Reading a nanobody interface with an HPr-like protein

The target is the catabolite repression HPr-like protein (phosphocarrier protein) of Salipaludibacillus: MEKKLMFCIPKGGFTVRESLEFVNFNSSFECEVSVVKNNRTINAKSILGTLSLLSTSKSGEELMIHLNGEDAEYASQQIARFIDKKITKANSKLDFSKPVESWL

The starting binder is a 117-residue nanobody: QVQLQESGGGLVQAGGSLRLSCAASGSLSNFLSVGWYRQAPGKQRELVAVIFELGTNYADSVKGRFTISRDNAKNTVYLQMDSLRPEDTAVYYCNAQLFTVNGEKYWGQGTQVTVSS

Structure prediction before any mutation:
Amino acid sequence: MEKKLMFCIPKGGFTVRESLEFVNFNSSFECEVSVVKNNRTINAKSILGTLSLLSTSKSGEELMIHLNGEDAEYASQQIARFIDKKITKANSKLDFSKPVESWL
Amino acid sequence: QVQLQESGGGLVQAGGSLRLSCAASGSLSNFLSVGWYRQAPGKQRELVAVIFELGTNYADSVKGRFTISRDNAKNTVYLQMDSLRPEDTAVYYCNAQLFTVNGEKYWGQGTQVTVSS
């Protein structure tokens, strides 16, 4: 099964911690996970490749995540939520004091 | 250096529930992830659930029945196990991965879960 999802690099980009977390989260799925930027394809389970790509990506740049494998549908949903939480956290200057459950 | 203490295992009838706890000796912010693995007799250790700051993942066999969560104030990660089946019988291990490029991993001693039919 093949899935694709698109997102723009949020304001502030990805920190080193966030990039390492992203790589390790991707690695917890069985499917292949790739990041595609400017016709370059990087294994999103590779620490060095992904860290290099994310560290050189600027706010507003588009990235595609390409998934291929049996759990691709599930993984795409979980990765989209991961990115959504990152975007919300980065853009939300208003209220980090809210309980986590109110964000569900 | 990092210590992980599991608790909450035991004997339960099929359909029952257990909650496992993994208490860490330091702040959970020191870890990239914390997870639960299990090993049944004659099988390899397998991932059950893992929690990151921004995401969770579960093995197919436990999706919808098990829930991983964390309490940063108590430096503890939980595995709520509902609708338990005999095939969930195993030793459950807590695993934490450090926030470093090398990703050092630490394991607890394990806790036995036995589900009788």
């Amino acid at each position: 099964m093949e899935k694709k999802l698109m997102f723009c690099i949020p304001k502030g980009g990805f920190t080193v911690r966030e990039s390492l977390e992203f790589v390790n989260f991707n690695s917890s799925f069985e499917c292949e996970v790739s990041v595609v930027k400017n016709n370059r394809t990087i294994n999103a389970k590779s620490i060095l490749g992904t860290l290099s790509l994310l560290s050189t990506s600027k706010s507003g740049e588009e990235l595609m995540i390409h998934l291929n494998g049996e759990d691709a549908e599930y993984a795409s949903q979980q990765i989209a939520r991961f990115i959504d939480k990152k975007i919300t956290k980065a853009n939300s200057k208003l209220d980090f004091s809210k309980p986590v459950e109110s964000w569900l | 250096q990092v210590q992980l203490q599991e608790s909450g295992g035991g004997l339960v009838q099929a359909g029952g529930s257990l909650r496992l706890s993994c208490a860490a000796s330091g702040s959970l912010s020191n870890f990239l992830s914390v997870g639960w693995y299990r090993q049944a007799p004659g099988k390899q250790r397998e991932l059950v659930a893992v929690i990151f700051e921004l995401g969770t993942n579960y093995a197919d066999s436990v999706k919808g029945r098990f829930t991983i969560s964390r309490d940063n104030a108590k430096n503890t990660v939980y595995l709520q196990m509902d609708s338990l089946r005999p095939e969930d019988t195993a030793v459950y291990y807590c695993n934490a991965q450090l926030f470093t490029v090398n990703g050092e991993k630490y394991w607890g001693q394990g806790t036995q879960v036995t589900v009788s039919s």

The site is mostly helical. On the target, it combines charged R17, E21, K85, K86 and K89, polar N24, S28 and Q78, and nonpolar or aromatic L20, F25, F29, I47, Y74 and F82. Numbering runs sequentially along each chain, not by an antibody scheme. Every edit is in the binder, and each mutant is made from and compared with the best design so far. All structures and binding effects are computed estimates that experiments would have to confirm.

Binder L54, in CDR2, rests against target E21, F82, K85 and K86, and its backbone hydrogen-bonds to E21. Does L54→K reduce how well the binder holds on? Yes, the predicted hold is greatly reduced. No reliable pose emerges, but lysine probably fits poorly because it brings positive charge beside two target lysines and a nonpolar ring.

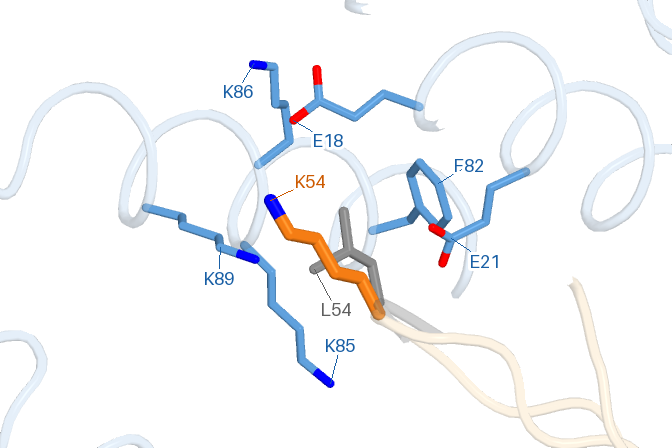
L54→K laid onto the earlier pose, with the old side chain gray, the new one orange, and target residues including E21, F82, K85 and K86 blue. The close-ups each come from a single predicted structure, whose polar contacts are dashed; the text counts only contacts that most of the models share.

Binder F31, in CDR1, hydrogen-bonds through its backbone to target R17, while binder F52, in CDR2, lies against target E21, N24 and F25. How does F31→Y + F52→Y alter the interaction? The modelled interaction is greatly diminished, and the binder's placement becomes uncertain. Burying a hydroxyl at position 52 may be costly, though this pair cannot separate the edits.

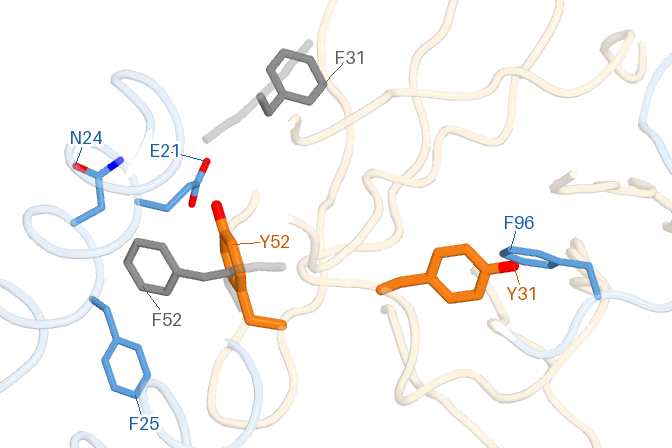
F31→Y + F52→Y, with target E21, N24, F25 and F96.

Binder S29, in CDR1, also makes a backbone hydrogen bond to target R17. Does S29→N + F52→Y, which again alters the ring beside target F25, push affinity up or down? Far down, by prediction, with no dependable pose. Both mutants containing F52→Y fare badly, which casts suspicion on the shared tyrosine.

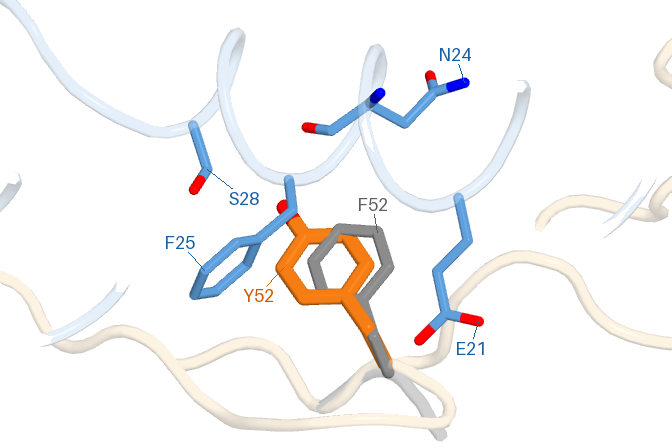
F52→Y laid onto the earlier pose, with target E21, N24, F25 and S28.

Binder L54 sits against target F82 and the nearby lysines, whereas binder Y58, in CDR2, only grazes target Y74. Does L54→F + Y58→W weaken binding? Yes, predicted binding is much weaker, and the pose is unresolved. Both edits add bulk, so crowding is plausible, particularly at the closely packed position 54.

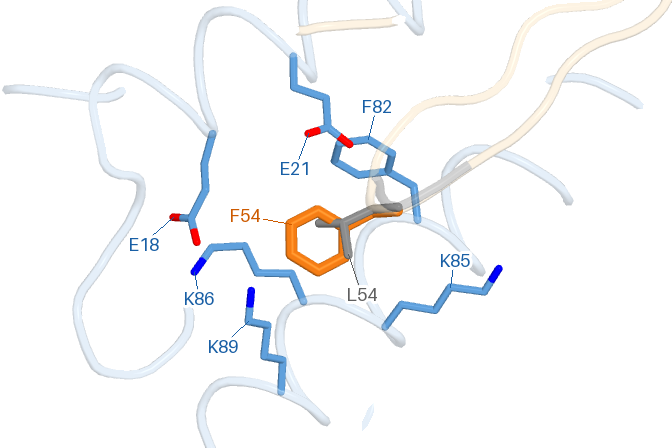
L54→F among target E21, F82, K85 and K86.

F52→L + Y58→F replaces the ring against target E21, N24 and F25 and removes a hydroxyl from the residue brushing target Y74. Does it loosen the binder's hold? Yes, the computed hold is reduced. There is no trustworthy pose to inspect, but leucine may be an incomplete substitute for a flat aromatic face.

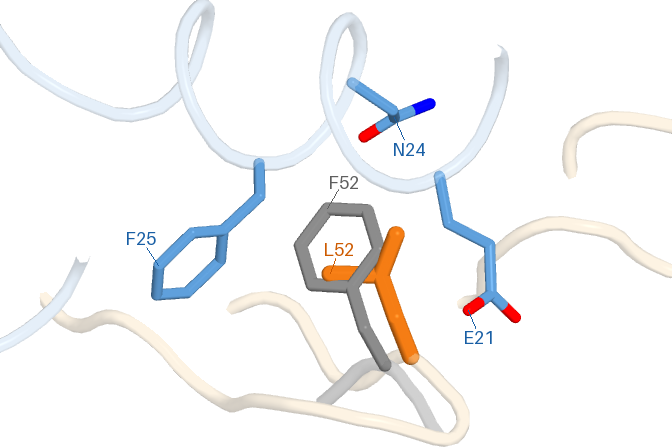
F52→L beside target E21, N24 and F25.

Binder N57, in CDR2, hydrogen-bonds to the backbone and side chain of target S28 and nestles against target S28 and F29. How does F52→L + N57→Q, which also removes the ring beside target F25, alter the interaction? The predicted interaction is sharply diminished, with no settled pose. Glutamine's extra carbon could misalign the hydrogen bonds, adding to any cost at position 52.

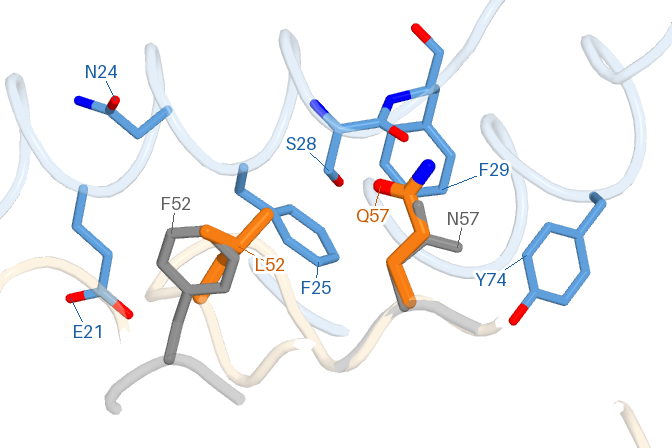
F52→L + N57→Q laid onto the earlier pose, with target N24, F25, S28 and F29.

Binder E53, in CDR2, forms salt bridges with target R17 and K89. Its backbone hydrogen-bonds to target E21, whose negative charge lies near its own. Would you expect E53→H to move affinity up or down? Steeply down, in the prediction. The new contacts are unknown, but losing the salt bridges probably outweighs any relief from repulsion.

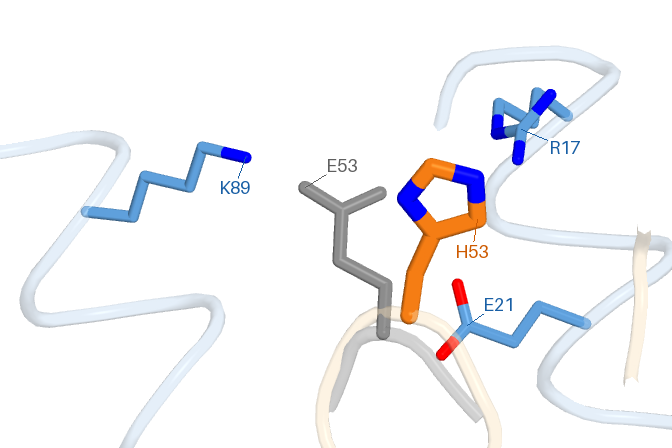
E53→H laid onto the earlier pose, with target R17, E21 and K89.

Binder G55, in CDR2, skims target E21, F25 and F82, and binder T100, in CDR3, skims target L20. Does G55→W + T100→N weaken binding? Yes, computed binding is far weaker, and the binder cannot be placed reliably. Tryptophan may not fit where glycine did, although the second edit could contribute.

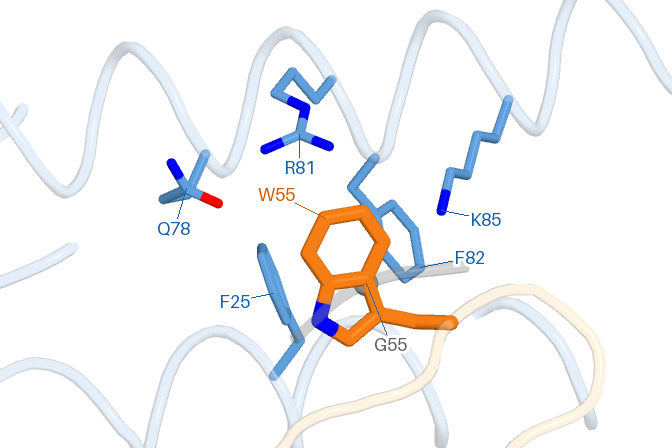
G55→W with target F25, Q78, R81, F82 and K85.

Binder F99, in CDR3, leans on target R17 and L20, much as binder F52 leans on target E21, N24 and F25. Does F52→T + F99→E reduce the hold? Yes, the expected hold is greatly reduced. No clear pose remains, plausibly because two broad nonpolar surfaces give way to polar side chains.

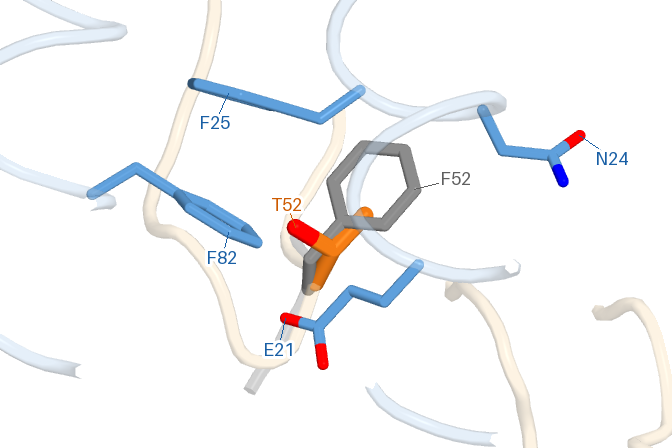
F52→T laid onto the earlier pose, with target E21, N24, F25 and F82.

L54→D puts an acid where leucine meets target E21, F82, K85 and K86. How does the interaction change? It is predicted to be greatly diminished, with no credible pose. Since both charges fare badly here, the position probably depends on nonpolar contact with the target's ring and the carbon stems of its charged residues.

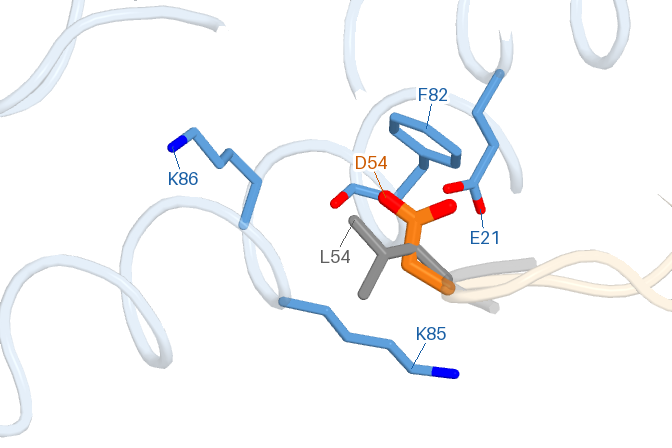
L54→D laid onto the earlier pose, with target E21, F82, K85 and K86.

F52→S + L54→I shrinks the side chain against target F25 and reshapes the one against target F82. Which way does affinity go? Predicted affinity goes far down, and the pose is uncertain. Loss of the ring could explain this, so isoleucine's own effect remains unknown.

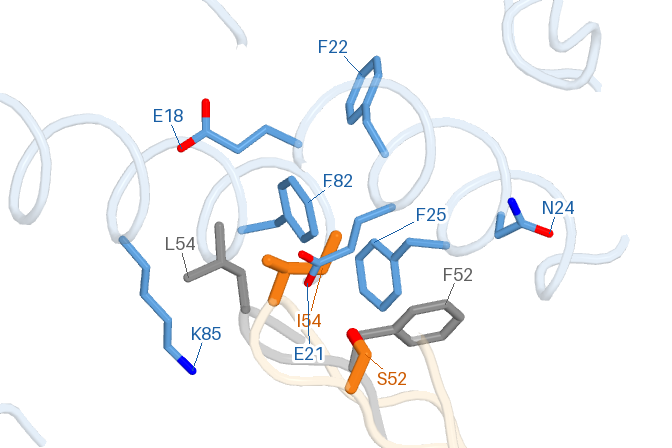
F52→S + L54→I laid onto the earlier pose, with target E21, N24, F25, F82 and K85.

Binder T56, in CDR2, makes only glancing contact with target F25 and Q78. Does T56→I weaken binding? No, it greatly strengthens predicted binding and is carried forward. Binder I56 lightly contacts target F25, Y74 and Q78, and binder Y58 gains a backbone hydrogen bond to target Y74. Isoleucine keeps threonine's branch near the backbone but is nonpolar, which may help the loop settle beside these aromatic residues.

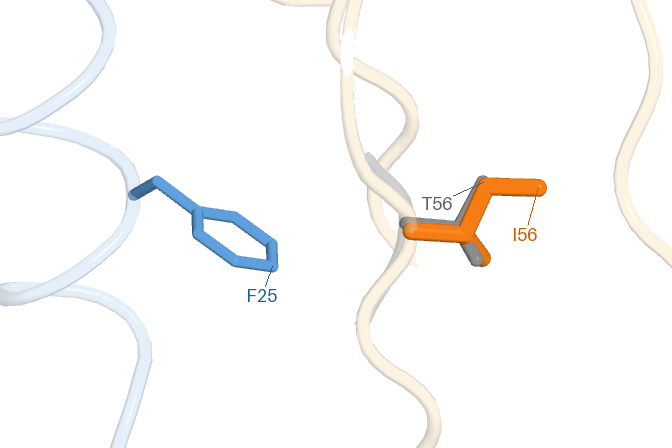
T56→I beside target F25.

Binder F31 meets target R17 through its backbone. Does F31→Y alone reduce the hold? No, the modelled hold is essentially unaffected, and the edit is not kept. The hydrogen bond persists, as it needs no particular side chain. This further implicates F52→Y in the earlier pair, although that mutant lacked I56.

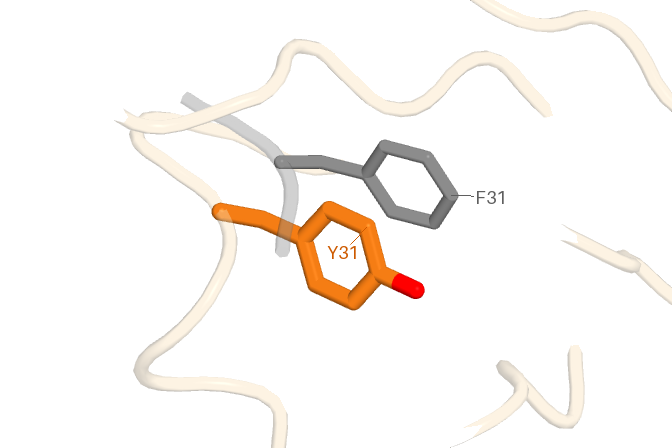
F31→Y, with no target residue close enough to draw.

Binder E53 pairs with target R17 and K89, and binder F99 rests on target R17 and L20. How does E53→Y + F99→W alter the interaction? The computed interaction is greatly diminished, leaving no reliable pose. As with histidine, losing the charge at position 53 is a likely cause, though tryptophan's bulk may also matter.

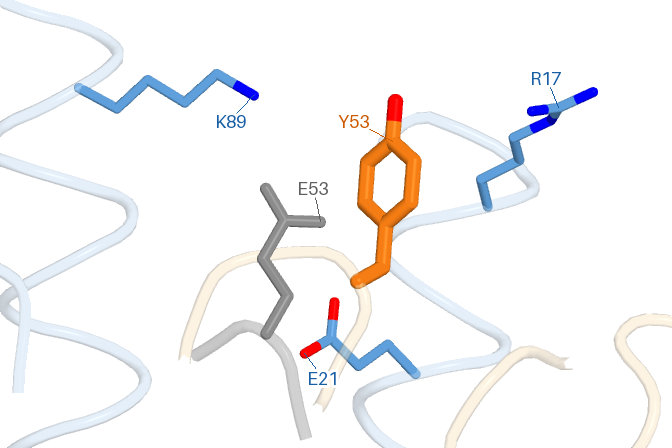
E53→Y with target R17, E21 and K89.

Binder I56 brushes target F25, Y74 and Q78, and binder T100 brushes target L20. In your view, does I56→L + T100→I push affinity up or down? Down, by prediction. Binder L56 keeps the same light contacts, while I100 has no steady partner. Altered branching at 56 or the loss of threonine at 100 could be responsible, and the contacts do not settle which.

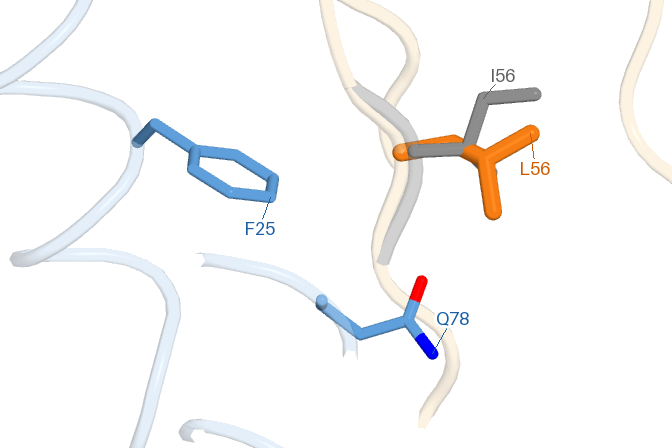
I56→L with target F25 and Q78.

Binder L32, in CDR1, lies against target L20, E21 and N24, while binder V101, in CDR3, just reaches target I47. Does L32→I + V101→I weaken binding? No, it strengthens predicted binding, and both edits join T56→I. Binder I32 retains target L20 and N24 but no longer presses on E21, and binder I101 grazes target L20 as well as I47. A better nonpolar fit around target L20 is plausible, but neither edit can be credited alone.

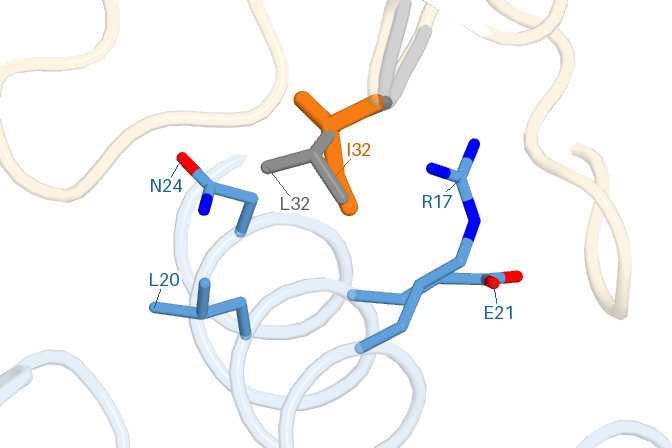
L32→I with target R17, L20, E21 and N24.

F99→M puts a flexible chain in place of the ring resting on target R17 and L20. Does it reduce the hold? No, the predicted hold becomes firmer, and the edit is kept. Binder M99 touches the same residues, so the contacts alone do not explain the gain. Methionine may mould to this surface more easily.

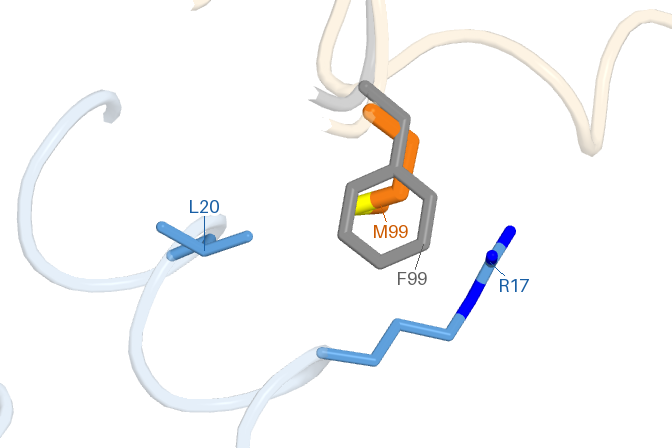
F99→M with target R17 and L20.

Binder I101 lightly contacts target L20 and I47. What does I101→L do to the interaction? It leaves the modelled interaction about the same, so isoleucine stays. Leucine additionally grazes target L51, but these contacts are probably too marginal to matter.

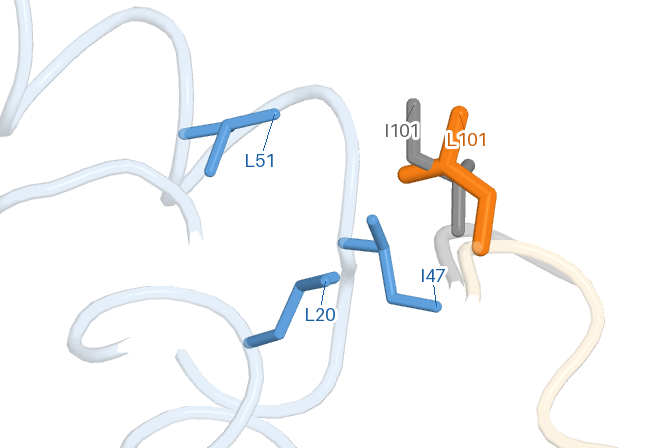
I101→L with target L20, I47 and L51.

Binder Y58 hydrogen-bonds through its backbone to target Y74. Does Y58→M send affinity up or down? Neither, the prediction suggests, and tyrosine stays. Methionine preserves the bond, so the ring appears dispensable here.

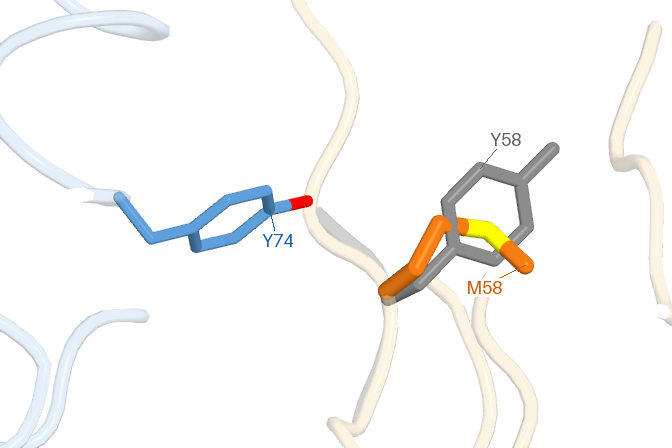
Y58→M beside target Y74.

The best design overall carries L32→I + T56→I + F99→M + V101→I and is predicted to bind far better than the start, with a confidently modelled interface: QVQLQESGGGLVQAGGSLRLSCAASGSLSNFISVGWYRQAPGKQRELVAVIFELGINYADSVKGRFTISRDNAKNTVYLQMDSLRPEDTAVYYCNAQLMTINGEKYWGQGTQVTVSS

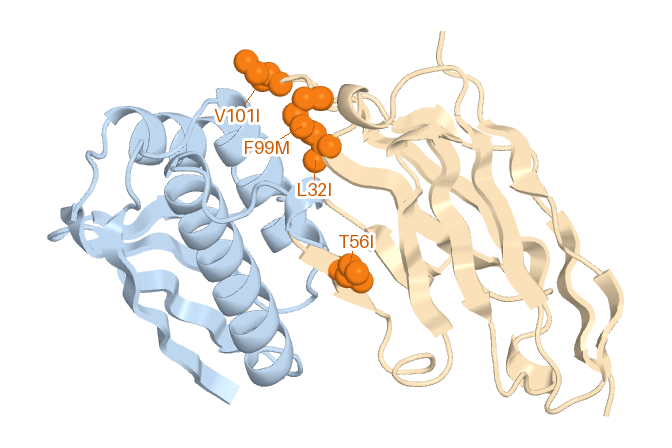
The final complex, with the target pale blue, the binder pale orange, and the side chains that differ from the start as orange spheres.

The predictions favor a binder built around CDR2. They favor phenylalanine at 52 against target E21, N24, F25 and S28, glutamate at 53 for the salt bridge that remains with target K89, and leucine at 54 against target E21, F82, K85 and K86. Isoleucine is preferred at 56, near target F25, with glycine before it and asparagine after it to hydrogen-bond to target S28. The case for binder F52, G55 and N57 rests only on paired edits.

Around that core, the predictions favor flexible, nonpolar methionine at 99 against target R17 and L20, and isoleucines at 32 and 101 taken together. Binder S29 and Y58 contribute backbone hydrogen bonds, while the unedited binder Q97 and K63 meet target N24 and Y74, respectively. Binder positions 31, 58 and 101 each tolerate the one edit tested there alone. The changes to avoid are a charge at 54 and loss of the acid at 53, and probably also replacing the phenylalanine at 52, adding bulk at 54 or 55, and lengthening the side chain at 57.